Nanobody mutations against a DUF7793 protein from Echinicola

The target is a DUF7793 domain-containing protein from Echinicola, and the sequence used here may represent one domain of it. Its site is made of strands and loops near the start of the chain, together with a helix near the end and neighbouring loops.

Target sequence: MQYITTNTQEFQLLDNGIIFSRVLPNKYLELEDGRENLKAVATLAPGKRVAIVVDISQAKGISKECRALYGTKQCAEIQYAAGIVAKSKFSKLLGKFFLGFNKPLFPIRLFSDSTMAMEWLKTMKDDEKK

The binder is a nanobody (VHH) with this starting sequence: EVQLVESGGGVVQPGGSLRLSCAASGFTFSIFAMYWYRQAAGIERELIAAITSGGSPSYVDSVKGRFTISRDNSENTMYLQMNSLRAEDTGLYYCARMDVDRTRVSNYDDFYSWGQGTLVTVSS

Residues are numbered sequentially along each chain, not by an antibody scheme, and CDR1, CDR2 and CDR3 are the nanobody's variable loops. Every structure and binding outcome here is a computed prediction rather than a measurement. Each mutant is made from the running best and compared with it, beginning with the starting design.

1. What does p.Tyr108Glu do in CDR3? Prediction: The mutant ranks higher and becomes the running best. Binder Tyr108 lies against target Leu14, Ser114 and Met118. Glutamate instead forms a salt bridge with target Lys87 and hydrogen bonds to the side chain and backbone of Ser114, although it also comes near the negative charges of Asp55 and Asp113. Elsewhere, binder Phe32 reaches target Met1, while binder Tyr35 and Tyr37 engage target Arg22. Contacts from binder Tyr35, Thr52 and Ser56 to target Pro25, Leu24 and Lys27, respectively, are lost. A carboxylate probably suits the lysine and nearby hydrogen bond donors better than an aromatic ring does, though the wider rearrangement may also contribute.

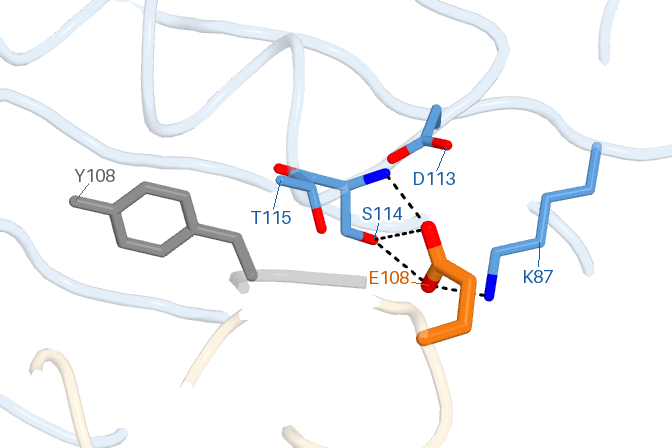
Close-up of p.Tyr108Glu with the old binder laid onto the new pose, showing the old side chain in gray, the new one in orange, and target Lys87, Asp113, Ser114 and Thr115 in blue. The close-ups each come from a single predicted structure, whose polar contacts are dashed; the text goes by what most predictions agree on, which may be fewer bonds.

2. How does the same exchange fare further along CDR3, as p.Tyr112Glu? Prediction: It ranks far lower, and tyrosine stays. Binder Tyr112 rests against target Arg22 and hydrogen bonds to it. Glutamate could in principle pair with that arginine, but the mutant cannot be placed reliably on the target, so its contacts are unknown. The ring's reach and broad surface may matter more here than an opposite charge.

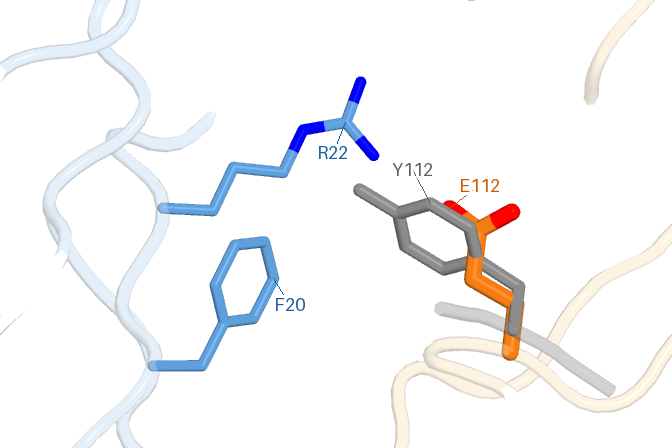
The p.Tyr112Glu mutant is overlaid on the earlier pose, beside target Phe20 and Arg22.

3. What follows when p.Phe111Tyr adds a hydroxyl to a CDR3 ring? Prediction: The design ranks far lower than the running best. Binder Phe111 sits among target Phe20, Ser114, Thr115 and Met118, where a strand meets the helix. Tyrosine keeps only Phe20 and Ser114. Binder Ser106 gains a backbone hydrogen bond to target Thr115, but binder Glu108 loses its bond to the backbone of target Ser114, while also moving clear of Asp113. The likely explanation is that this snug, partly hydrophobic space cannot take a hydroxyl without disturbing the loop.

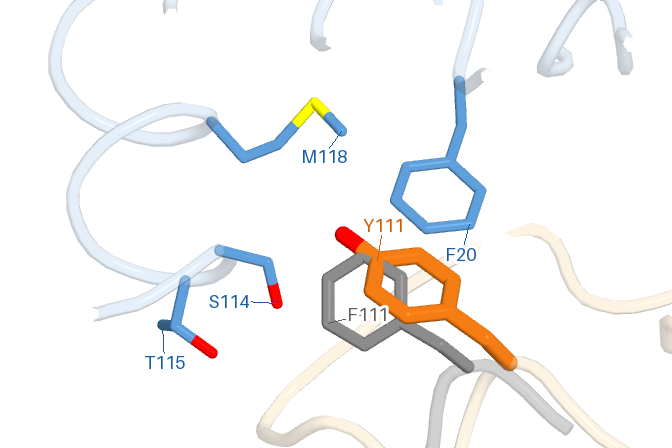
The p.Phe111Tyr mutation is shown with target Phe20, Ser114, Thr115 and Met118.

4. Where does p.Ser56Asn, in CDR2, place the design? Prediction: It ranks lower, so serine is retained. In the running best, binder Ser56 only grazes target Lys27, and the larger asparagine finds no lasting partner on the target. These contacts do not explain the drop.

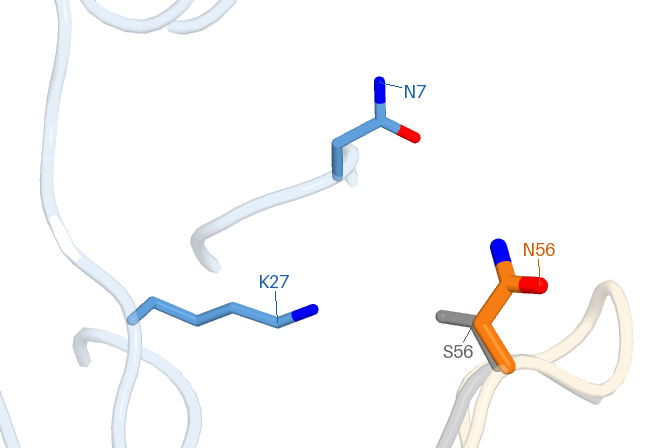
Target Asn7 and Lys27 are drawn around p.Ser56Asn.

5. What is the effect of p.Val100Ile in CDR3? Prediction: Isoleucine ranks lower than valine and is not kept. Binder Val100 hydrogen bonds through its backbone to target Gln12 and nestles against Gln12, Leu14 and Phe20. Isoleucine touches target Tyr3 and Gln12, giving up the hydrogen bond along with the Leu14 and Phe20 contacts. Binder Phe32 also loses target Met1. Even one extra carbon appears enough to shift this part of the loop off its seat on the strands.

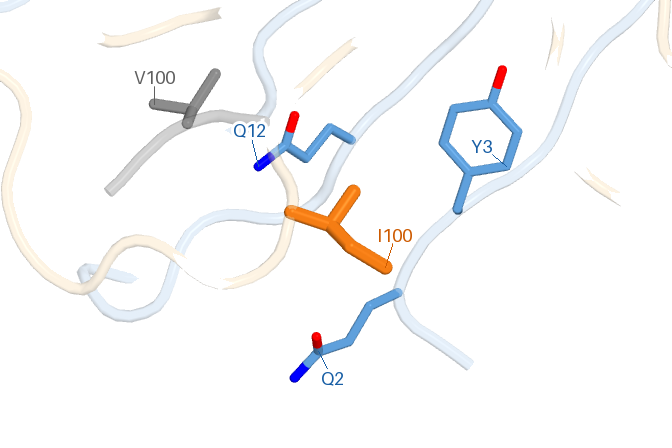
The p.Val100Ile mutation appears with target Gln2, Tyr3 and Gln12, with the old binder laid onto the new pose.

6. What about a charged residue at that position, p.Val100Arg? Prediction: This mutant ranks far lower, leaving the running best unchanged. No dependable model of the complex emerges to compare with valine's contacts to target Gln12, Leu14 and Phe20. A long, positively charged side chain is plausibly a poor match for a largely hydrophobic spot that compact valine occupies.

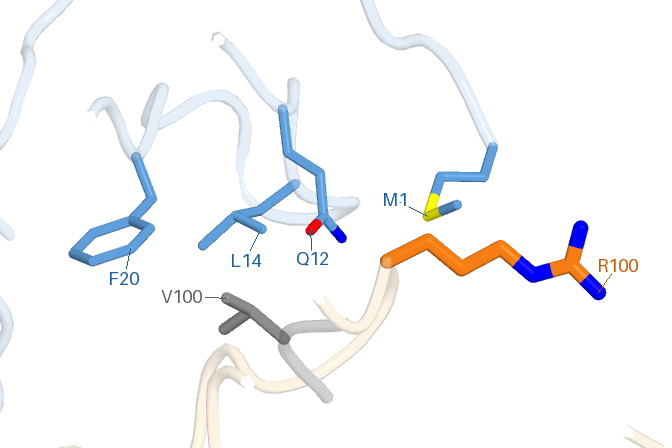
The p.Val100Arg mutant is laid onto the earlier pose, near target Met1, Gln12, Leu14 and Phe20.

7. How does the design respond to p.Arg102Ala, also in CDR3? Prediction: It ranks higher, and Ala102 joins Glu108 in the running best. Binder Arg102 forms a salt bridge with target Asp15 in the starting design, but by this stage it merely leans on Asn16. Alanine keeps that contact, adds target Leu14 and makes a backbone hydrogen bond to target Lys122. Binder Met98 meanwhile loses contact with target Gln12. Trimming the arginine may let the backbone approach the helix, and it removes a positive charge that could be unwelcome near the lysine.

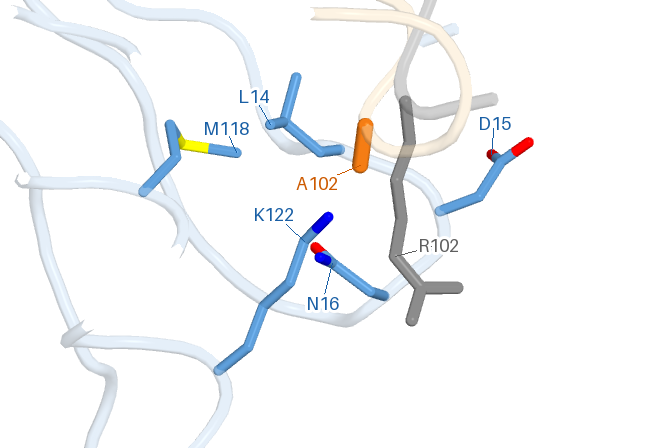
Target Leu14, Asp15, Asn16, Met118 and Lys122 are shown with p.Arg102Ala.

8. What happens with p.Tyr35Met in CDR1? Prediction: Methionine ranks far lower and is set aside. In the running best, binder Tyr35 hydrogen bonds to target Glu10 and presses against Glu10, Arg22 and Pro25. The mutant's position on the target is too uncertain for contacts to be read. Flexible methionine offers hydrophobic bulk but has neither the flat ring nor the hydroxyl, and losing either could account for the result.

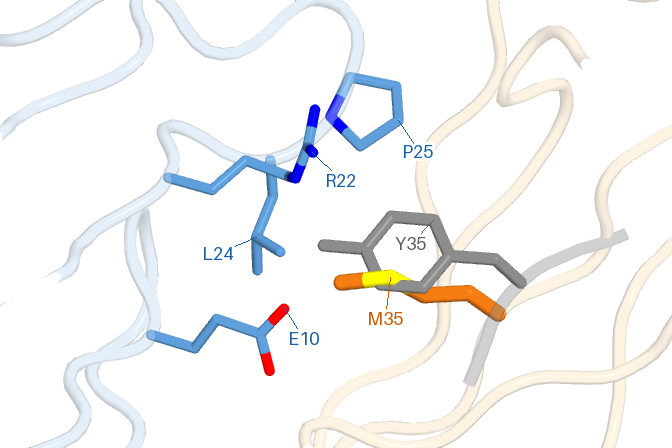
An overlay of p.Tyr35Met on the earlier pose includes target Glu10, Arg22, Leu24 and Pro25.

9. What comes of p.Arg97Ser, at the base of CDR3? Prediction: The mutant ranks far lower, so arginine remains. Binder Arg97 makes only glancing contact with target Met1, yet with serine there is no trustworthy arrangement of the complex. So faint a contact does not explain so large a change. One possibility is that the arginine supports the shape of CDR3 from within the nanobody.

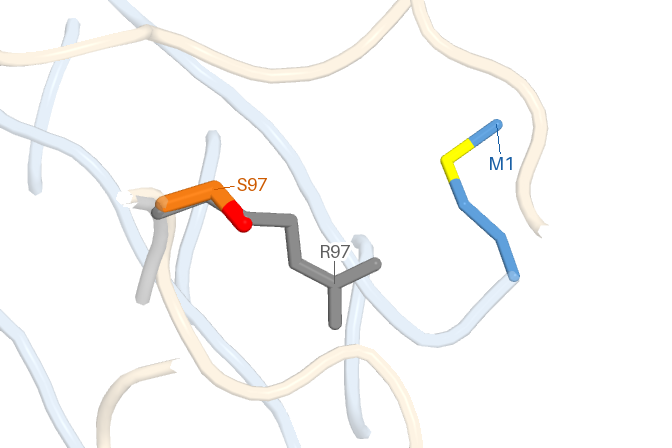
The p.Arg97Ser mutation is drawn with target Met1.

10. How does p.Ala33Val, in CDR1, compare with the running best? Prediction: Valine ranks higher and is carried forward with Ala102 and Glu108. Binder Ala33 contributes a backbone hydrogen bond to target Tyr3. Valine preserves it and also reaches target Glu10 and Leu24. Its added methyl groups seem to fill spare room over the strands, extending the packing without displacing other contacts.

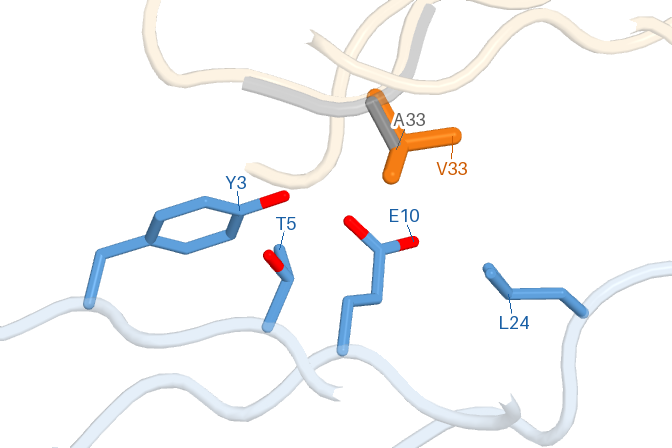
Target Tyr3, Thr5, Glu10 and Leu24 surround p.Ala33Val in this view.

11. What does proline do in CDR3, as p.Val100Pro? Prediction: The design ranks far lower, and valine stays. The backbone hydrogen bond from binder Val100 to target Gln12 disappears, as does its packing with Gln12, Leu14 and Phe20. Proline touches only target Met1. Binder Met98 trades target Ser21 for Tyr3 and Gln12, while binder Phe32 loses target Met1 and binder Ala102 loses target Leu14. Proline is close to valine in size, but it lacks a backbone NH and restricts the chain's angles, which probably reshapes the loop.

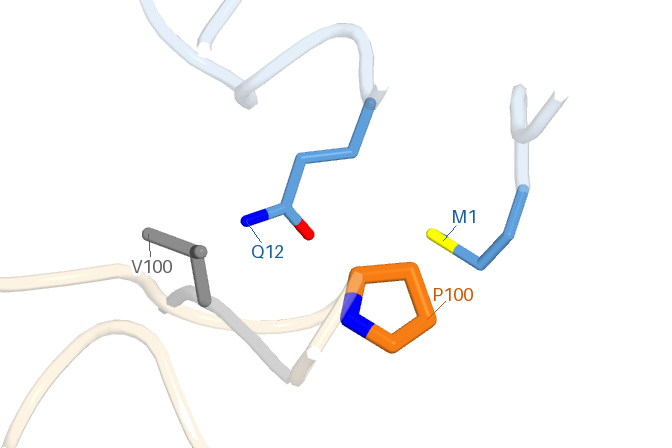
With the old binder laid onto the new pose, p.Val100Pro is shown beside target Met1 and Gln12.

12. And how does leucine fare there, in p.Val100Leu? Prediction: It ranks lower and is not adopted. Like valine, binder Leu100 makes the backbone hydrogen bond to target Gln12 and lies against Leu14 and Phe20, but it no longer packs against Gln12. Binder Met98 picks up that contact, and binder Val105 reaches target Thr115. Together with isoleucine, arginine and proline, this suggests that the position favors valine's particular size and shape, with hydrophobicity alone being insufficient.

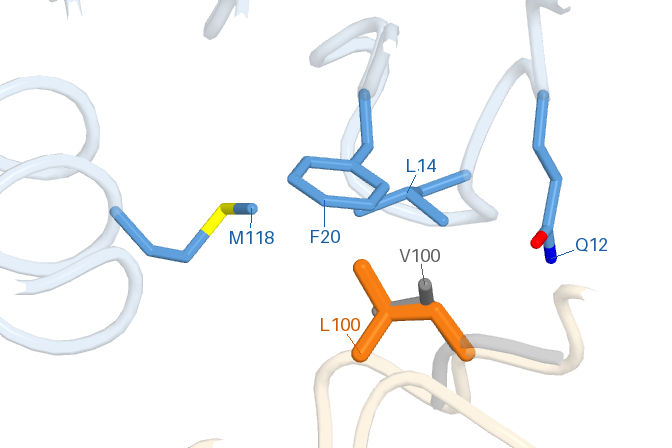
The close-up of p.Val100Leu includes target Gln12, Leu14, Phe20 and Met118.

13. What results when p.Phe32Tyr adds a hydroxyl to a CDR1 ring? Prediction: The mutant ranks about level with the running best, which keeps phenylalanine. Binder Phe32 contacts target Met1 and Tyr3. Tyrosine holds on to Tyr3 but not Met1, and binder Met98 gains target Gln12. Either ring appears adequate beside target Tyr3, in contrast to the same exchange at binder position 111.

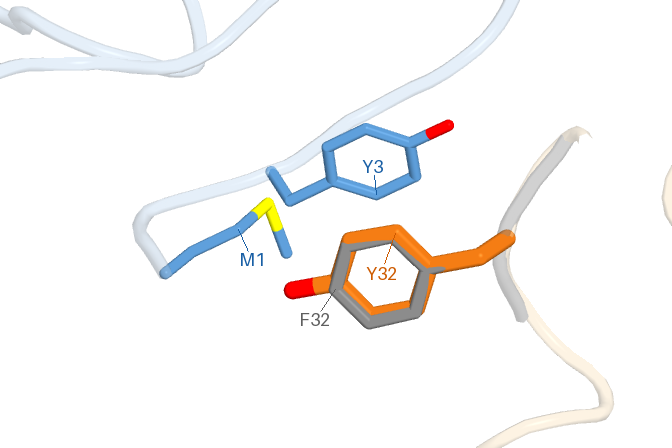
Target Met1 and Tyr3 are drawn next to p.Phe32Tyr.

14. Where does p.Tyr35Ala, in CDR1, leave the design? Prediction: It ranks far lower, and tyrosine is retained. Alanine removes the hydroxyl that bonds to target Glu10 and the ring that lies among Glu10, Arg22 and Pro25, and the mutant has no reliable placement on the target. Since both a small side chain and the bulkier methionine rank far lower, the position seems to depend on tyrosine's own chemistry. Neither mutant separates the ring's role from the hydroxyl's.

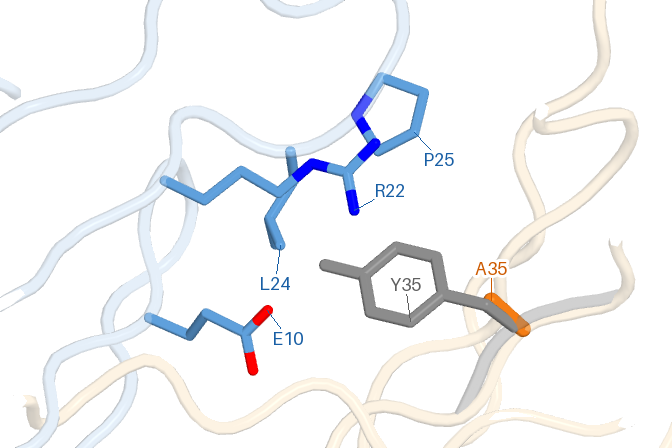
The p.Tyr35Ala mutant is superimposed on the earlier pose with target Glu10, Arg22, Leu24 and Pro25.

15. What is the outcome of p.Ile31Leu in CDR1? Prediction: The two designs rank about the same, and the running best stands. Binder Ile31 rests against target Tyr3, whereas leucine only brushes Tyr3 and Thr5. Moving the side chain's branch loosens this contact at no clear cost, which suggests that close packing here contributes little.

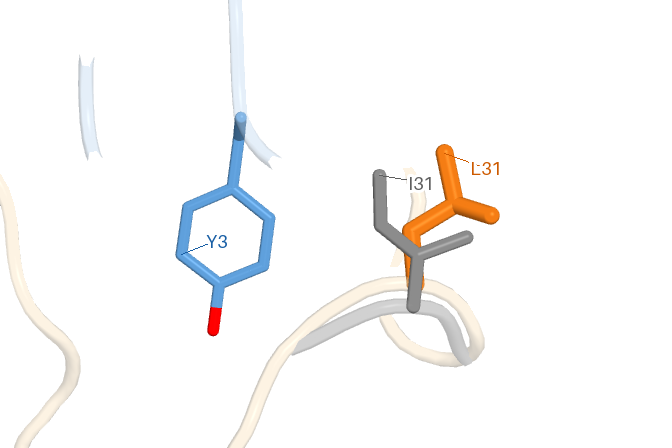
The p.Ile31Leu mutation is shown alongside target Tyr3.

The overall best design carries p.Ala33Val, p.Arg102Ala and p.Tyr108Glu. It ranks far higher than the starting design, and its interface is predicted with confidence.

Final sequence: EVQLVESGGGVVQPGGSLRLSCAASGFTFSIFVMYWYRQAAGIERELIAAITSGGSPSYVDSVKGRFTISRDNSENTMYLQMNSLRAEDTGLYYCARMDVDATRVSNEDDFYSWGQGTLVTVSS

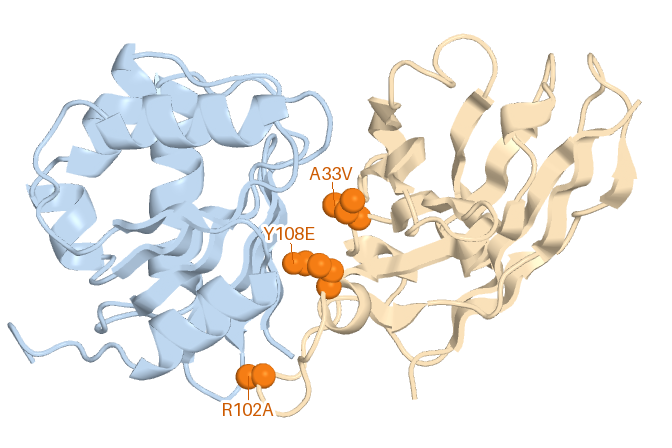
The whole final complex is shown with the target in pale blue, the binder in pale orange and the side chains that differ from the start as orange spheres.

Against this target, the predictions favor an interface built around aromatic residues. Binder Tyr35 hydrogen bonds to target Glu10, binder Tyr112 does so to target Arg22, and binder Phe111 fits between target Phe20 and the helix. Binder Tyr37, Leu47, Ala50, Ser58 and Met98 add contacts around target Phe20, Arg22 and Pro25, but no mutant tests them.

Around those rings, the predictions favor compact side chains and a well-placed charge. Valine suits binder position 33, against target Glu10 and Leu24, and position 100, against target Gln12, Leu14 and Phe20. Alanine is preferred to arginine at binder position 102, where the backbone meets target Lys122. Glutamate is preferred to tyrosine at binder position 108, facing target Lys87 and Ser114. Binder positions 31 and 32 tolerate the conservative exchanges tried.

The predictions argue against larger side chains or proline at binder position 100, a hydroxyl on Phe111, methionine or alanine in place of Tyr35, and glutamate in place of Tyr112, despite the target arginine nearby. They also favor keeping binder Ser56 and especially Arg97, even though each hardly reaches the target.